# A helical minibinder on a cyanobacterial nucleotidyltransferase

The binder covered a surface of mixed character on its target, a putative nucleotidyltransferase from Cyanophyceae. A target helix presented aromatic and aliphatic side chains, while the neighbouring strands and loops offered acidic groups and exposed backbone.

Target sequence: MNSYKATARRRKQSAIAQTEKRWQQAQIIAQQASNFLRQEYGEIQVILFGSSTQRDRFHLHSDIDLAIKGLPPEHFFKVVAQLQDLSPEFQVDLVQLEYCQNSLHQLILEEGKPL

Starting binder, 72 residues: MSEETKKIIRNALRIIRRIIARIFLAIFNAIMADYENGEEDEEEVEYRISILYSLYFILQQILRNIKSKIDQ

Predicted complex (target, then binder):
């Protein structure tokens, strides 16, 4: 096997492994976020959406996109800050399902993964 | 653009988005303090908060779009 082909194969395999590790970390962090929020705010719904819902859409630099239903609006910015503190390696985005644009609301309902 | 430069810019964008969230939290708390002290009525507070939400999401979308171009 030519050395340059072997090097390229190892780089591709390393990138696949890094992306798989990051995917698993994203699932863990998303679930931790949901558990924390239910513990703090009671009966709320947390829904994962975007590229973190499907492994084949997930990339090494994907954000964690969360939708929440039932959070009192006065807590939104505090919750955003708390979620960002869960991991320095991920940007965690939050939308409130009650106040998002209709097209995004439908996307979350159709493709979202309840946590 | 080099992969090292992309990494630096991605990290800077993440830090900036976190700073923006904390600034908006501070502004929200200031608005609520005015309401709790009786300095503004509920209708004015709701209007200021709606503007704050709109600005927050516009800023975050701009930064997300910049990141998306780097991730290409």
């Amino acid at each position: 096997m030519n050395s340059y082909k072997a090097t390229a194969r190892r780089r591709k395999q390393s990138a696949i492994a890094q992306t798989e590790k990051r995917w698993q970390q994203a699932q863990i962090i998303a679930q931790q976020a949901s558990n924390f929020l239910r513990q703090e705010y009671g009966e709320i719904q947390v829904i994962l959406f975007g590229s973190s819902t499907q492994r084949d859409r997930f990339h090494l630099h994907s954000d964690i996109d969360l939708a929440i239903k039932g959070l009192p609006p006065e807590h939104f910015f505090k919750v955003v800050a708390q979620l960002q503190d869960l991991s320095p390696e991920f940007q965690v985005d939050l939308v409130q399902l009650e106040y998002c644009q209709n097209s995004l609301h439908q996307l979350i309902l159709e493709e979202g993964k309840p946590l | 653009m080099s992969e090292e430069t992309k990494k630096i810019i991605r990290n800077a964008l993440r830090i900036i988005r976190r700073i923006i969230a904390r600034i908006f939290l501070a502004i929200f708390n200031a608005i609520m303090a005015d309401y709790e002290n009786g300095e503004e009525d509920e209708e004015e507070v709701e209007y200021r908060i709606s503007i704050l939400y709109s600005l927050y999401f516009i800023l975050q979308q701009i930064l997300r779009n910049i990141k998306s171009k780097i991730d290409q």

Both binder helices lay across the target's F76 and F77, and basic binder residues reached the target's D63, D65, D85 and D93. Each mutant was made from the running best and compared with it. All structures and binding effects here, however plausible, were computed rather than measured.

## 1. F24S

F24S, in the binder's first helix, improved predicted binding. The phenylalanine had rested against the target's F77, and the much smaller serine still touched that ring. The contacts alone did not explain the gain, though with several other binder side chains surrounding F77, removing a ring may have eased crowding. This mutant became the running best.

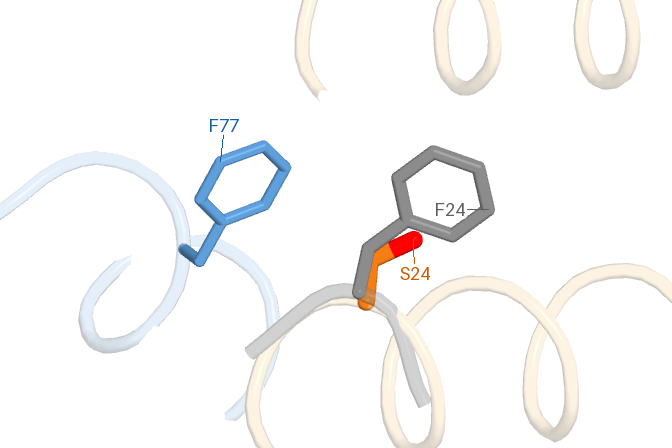
F24S beside the target's F77, with the old side chain in gray, the new one in orange and target residues in blue. Dashes in these pictures mark polar contacts in a single prediction; the description keeps to bonds found in a majority of the models.

## 2. R18V/L25D/Y53K/K67Y

With R18V/L25D/Y53K/K67Y, predicted binding was greatly reduced, and the binder could not be placed reliably. In the running best, binder R18, Y53 and K67 had hydrogen-bonded to target backbone, K67 had also paired with the target's D63, and L25 had covered the target's F77 and K78. Polar and nonpolar contacts were disturbed together, so no single mutation could be blamed.

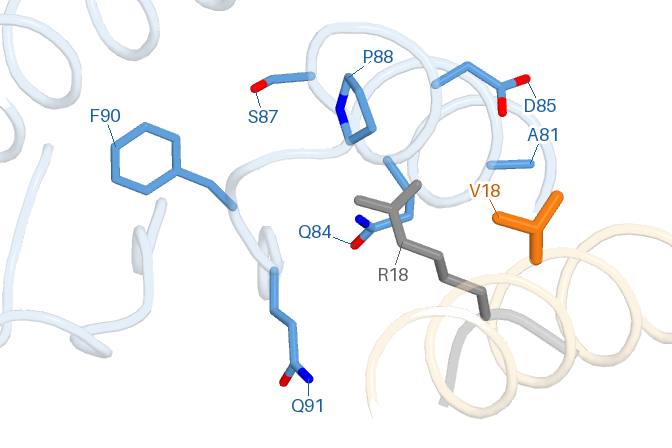
R18V, with target residues including Q84, S87 and F90.

## 3. Y56M

The modelled interaction became much weaker with Y56M, in the second helix. Methionine kept the tyrosine's contacts with the target's F76 and F77 and even reached V80. Its binder neighbours shifted, however: Y53 left F77 and F57 left F76, touching the target's Y99 and L104 instead. A flexible chain probably supported this aromatic cluster less well than the flat, rigid tyrosine.

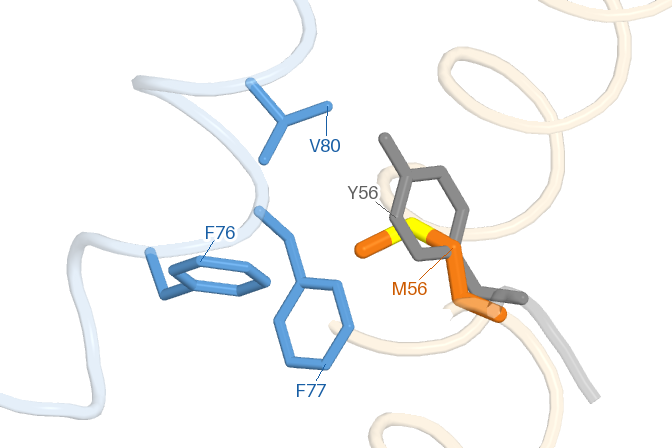
Y56M with the target's F76, F77 and V80.

## 4. Y53K

Y53K left predicted binding essentially unchanged. The tyrosine had lain against the target's F76 and F77 and hydrogen-bonded to the backbone of P73. Lysine touched the same rings and hydrogen-bonded to the target's Q96 instead. Its hydrocarbon stem and polar tip apparently made a fair substitute, but the running best kept tyrosine.

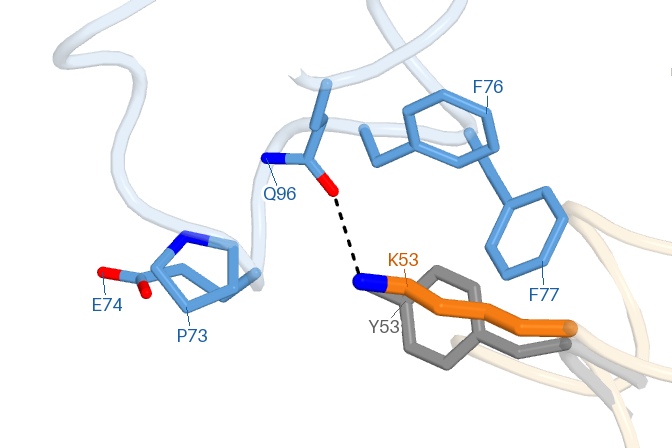
Y53K among the target's P73, F76, F77 and Q96.

## 5. L25V

L25V, a modest shortening in the first helix, sharply reduced predicted binding. Leucine had spanned the target's F77 and K78, whereas valine met F77 and A81. Farther away, binder R64 lost a salt bridge to the target's D63. Valine has less reach and is less comfortable in a helix, and either property could have mattered.

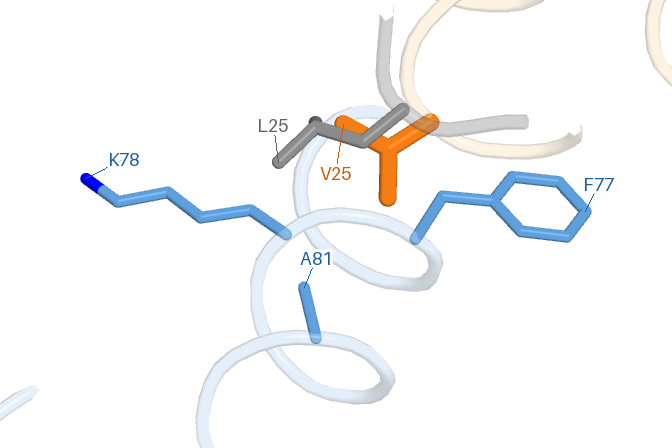
L25V against the target's F77, K78 and A81.

## 6. R17L

Predicted binding fell steeply with R17L. From the first helix, the arginine had formed salt bridges with the target's D63 and D93 while lying along Q91. Leucine only grazed the target's Q84, Q91 and D93. The likely cost was leaving the acidic groups without this positive partner, and a new contact between binder Q60 and D93 did not make up for it.

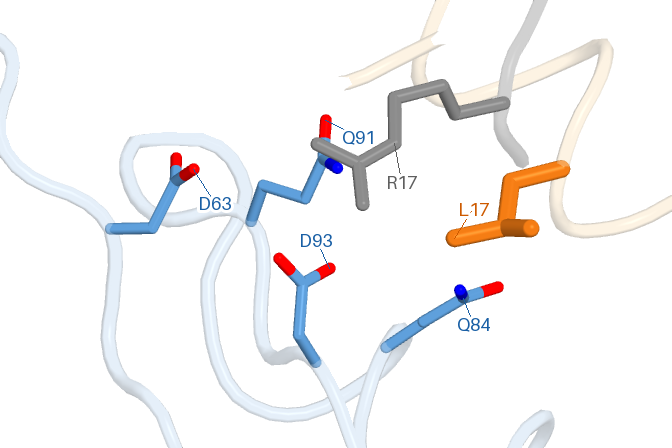
R17L near the target's D63, Q91 and D93.

## 7. R18Q

R18Q made the modelled interaction far weaker. The arginine had hydrogen-bonded to the backbone of the target's Q84 and S87, where the target helix gives way to a loop. Glutamine merely brushed Q84. Carbonyls at the end of a helix welcome a positive hydrogen-bond donor, and the shorter, neutral amide apparently could not fill that role.

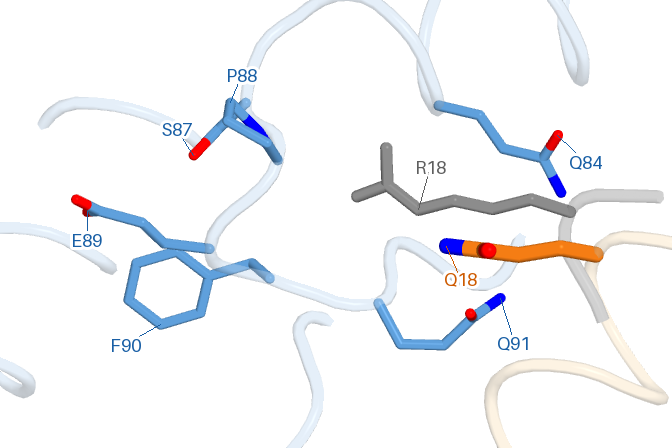
R18Q beside the target's Q84, S87, P88 and F90.

## 8. A21I/L25Y/L52W/F57H

A21I/L25Y/L52W/F57H brought a large drop in predicted binding. Binder A21 had scarcely reached the target, while isoleucine there met the target's V80, A81 and Q84. The other new side chains kept their predecessors' target partners: F77 and K78 for Y25, F77 for W52, and F76 for H57.

Elsewhere, binder R64 lost its salt bridges to the target's D63 and D65. The added bulk may have shifted the binder, but the mutations could not be judged separately.

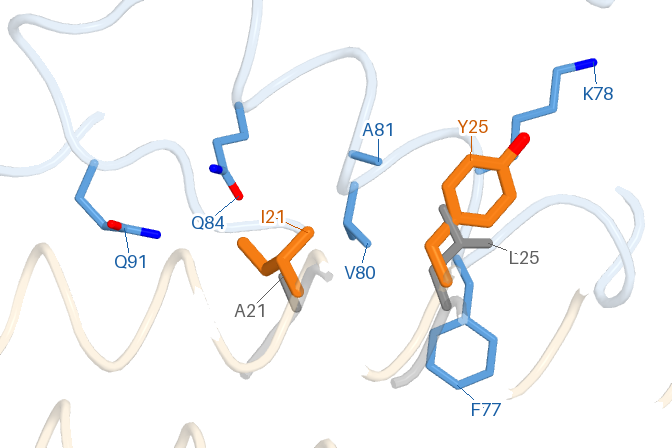
L25Y and A21I with the target's F77, K78, V80, A81 and Q84.

## 9. A21R/L25F/F28K/Y56E

The modelled interaction weakened severely under A21R/L25F/F28K/Y56E, and no dependable arrangement of the complex emerged. Binder L25, F28 and Y56 had all touched the target's F77, with A21 close to its V80. Introducing charges around this largely nonpolar patch, along with extra bulk, plausibly spoiled the fit, though the individual contributions were unknown.

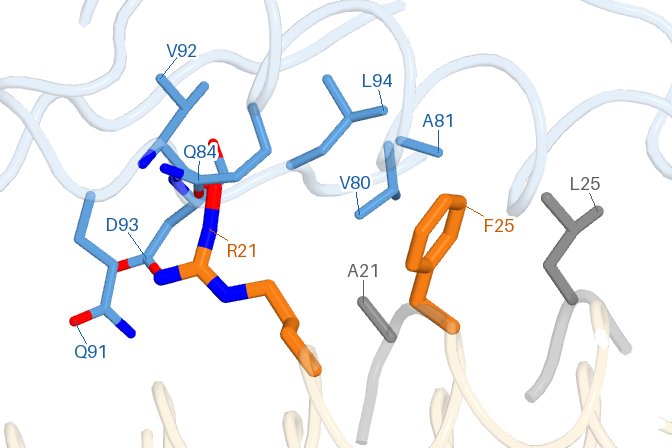
A21R and L25F, with target residues including V80, A81 and Q84.

## 10. Y53W

Y53W made no appreciable difference to predicted binding. Tryptophan gave up the tyrosine's contacts with the target's P73, F76 and F77 and settled against the target's Y99. Binder R64 also lost its salt bridges to the target's D63 and D65, so those losses need not be costly in themselves. Having accepted both lysine and tryptophan, position 53 appeared tolerant. The running best was retained.

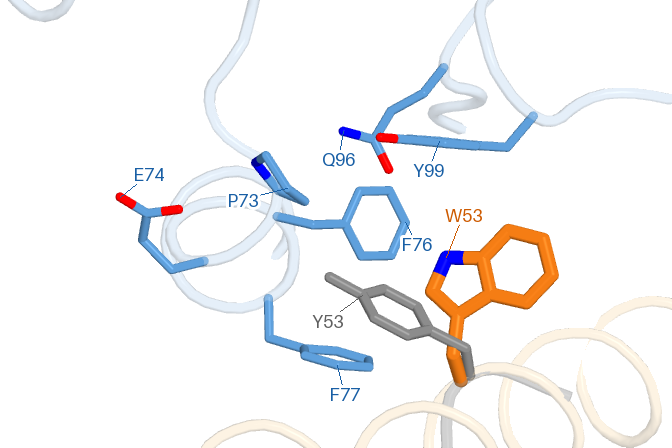
Y53W with the target's P73, F76, F77 and Y99.

## 11. Y56E

Predicted binding was strongly reduced by Y56E. Where tyrosine had nestled against the target's F76 and F77, glutamate made only glancing contact with F77 and V80. Binder F57 again came away from F76. A carboxylate is poorly suited to such nonpolar surroundings, and together with the methionine result this suggested that the site needed the tyrosine's broad ring.

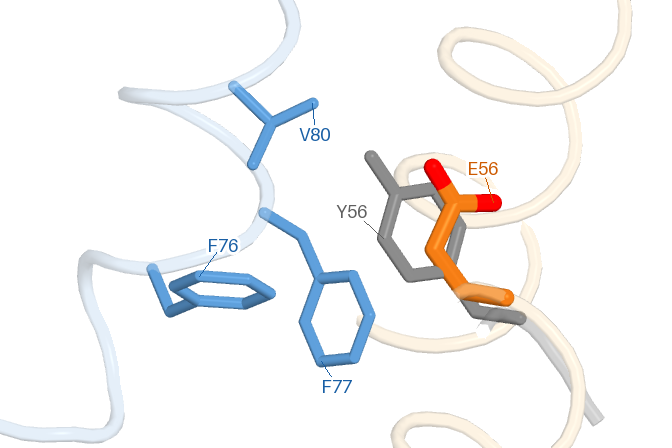
Y56E facing the target's F76, F77 and V80.

## 12. L25Y/Y53F/Y56F/K67R

For L25Y/Y53F/Y56F/K67R, the modelled interaction was much weaker. Both new phenylalanines kept their hold on the target's F76 and F77 and spread to neighbouring residues, although F53 lacked the hydroxyl for bonding to the target's P73. Binder Y25 retained F77 but lost the target's K78.

Binder R67 preserved the lysine's bonds to the target's H61 and D63 and added one to Q91, but it came near a like charge, and binder R22 lost its salt bridge to the target's D85. Broader contact did not mean a better predicted fit, and the cause could not be assigned to one mutation.

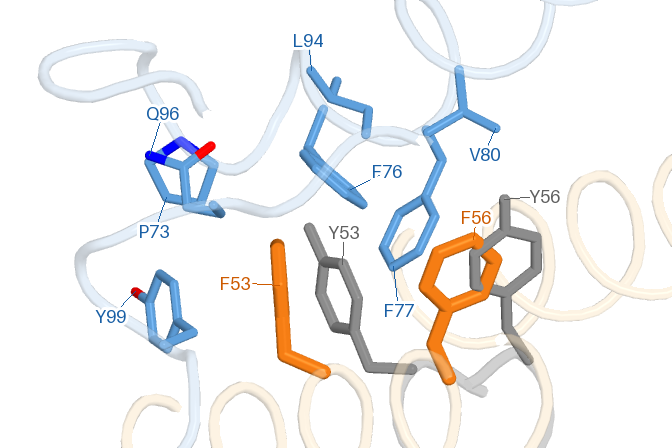
Y53F and Y56F with the target's P73, F76, F77, V80, Q96 and Y99.

## 13. R14F/E39L/Y53K/R64K

R14F/E39L/Y53K/R64K strengthened the modelled interaction. In the first helix, R14 had hydrogen-bonded to the backbone of the target's P88, whereas phenylalanine lay across the target's E89, F90 and Q91. Binder K53 again touched the target's F76 and F77 and bonded to Q96. Binder K64 kept salt bridges to the target's D65 and D93, though not D63. Position 39, in a binder loop, had no lasting target contact before or after.

Y53K alone had been neutral, which pointed to the other mutations or to their combination. The new aromatic contact was an attractive explanation, but it was not isolated. All four mutations passed into the running best.

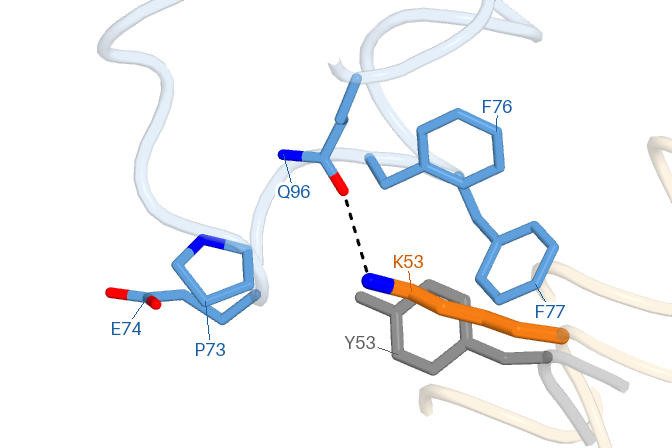
Y53K with the target's P73, F76, F77 and Q96.

## 14. F14H/R17N/S24Y/D71H

F14H/R17N/S24Y/D71H reduced predicted binding substantially. Binder H14 traded part of the phenylalanine's contact for hydrogen bonds to the backbone of the target's S87 and F90. Binder N17 bonded to the target's Q91 but lacked the salt bridges to D63 and D93. Y24 put a ring back beside the target's F77, and H71 kept the target's H61 while losing H59. The changes at 17 and 24 ran against earlier single-mutation results, making them reasonable but unproven suspects.

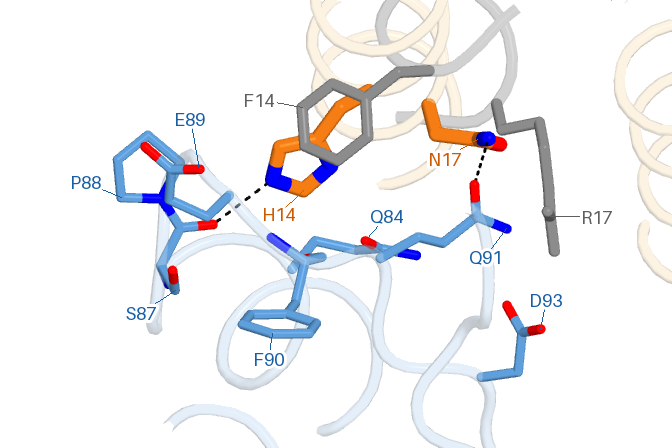
F14H and R17N near the target's S87, P88, F90, Q91 and D93.

## 15. L25D

With L25D, the modelled interaction became far weaker. Aspartate still touched the target's F77 but lost leucine's contact with K78, and it formed no salt bridge with that lysine. Binder R22 also slipped off the target's A81. As with valine, a shorter side chain seemed unable to cover the site, and here it also placed a charge against an aromatic ring.

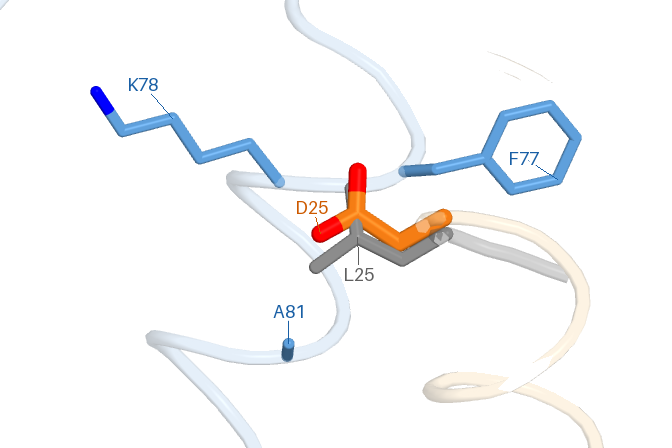
L25D beside the target's F77, K78 and A81.

## 16. R17L/R18H/K64L/K67N

Predicted binding dropped heavily with R17L/R18H/K64L/K67N, and the binder's position became uncertain. The mutant replaced the basic residues that had engaged the target's D63, D65 and D93 and the backbone of its H61, Q84 and S87. R17L had been damaging alone, and removing the other charges probably dismantled more of the same polar network.

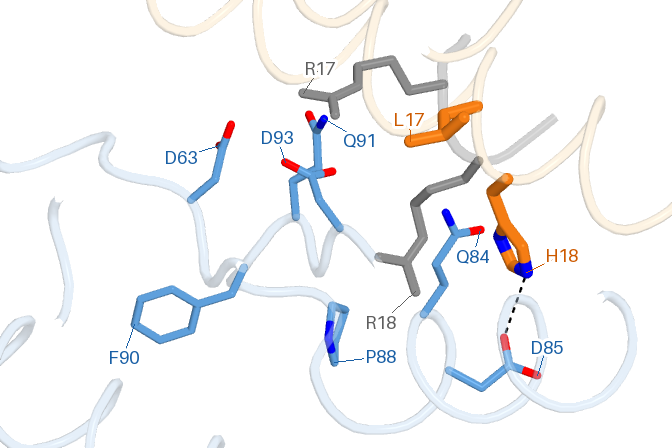
R18H and R17L, with target residues including D63, Q84, Q91 and D93.

## The resulting design

The best design overall was mutant 13, which carried R14F/F24S/E39L/Y53K/R64K relative to the start. Its predicted binding was greatly improved over the starting design, and its interface was modelled with confidence.

Final binder: MSEETKKIIRNALFIIRRIIARISLAIFNAIMADYENGLEDEEEVEYRISILKSLYFILQQILKNIKSKIDQ

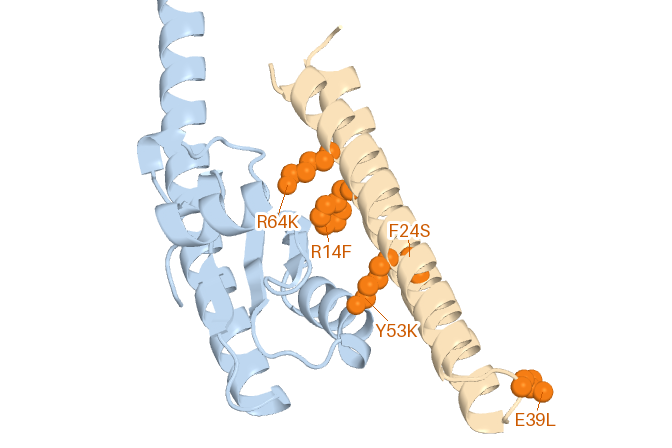
The final complex, with the target in pale blue, the binder in pale orange and side chains that differ from the start as orange spheres.

## What the target asked of a binder

The predictions favored a closely fitted nonpolar cover over the target's F76 and F77. Binder L25 and Y56 were central, with leucine preferred to shorter side chains and tyrosine to flexible or acidic ones. Binder F28, L52 and F57 completed the cover but were never varied alone. Serine was preferred to phenylalanine at 24, while 53 accepted tyrosine, lysine or tryptophan.

Beside that patch, the predictions favored long, positively charged side chains: binder R17 for the target's D63 and D93, and R18 for the backbone of the target's Q84 and S87. Binder K64 and K67 added salt bridges, and F14 covered the target's E89 to Q91, although their separate value was not established.

The changes to avoid, by these predictions, were removing the arginine at 17 or 18, shortening 25, and placing an acid at 25 or 56. Mutants that added several bulky side chains around the aromatic patch also fared poorly, even when they touched more of the target.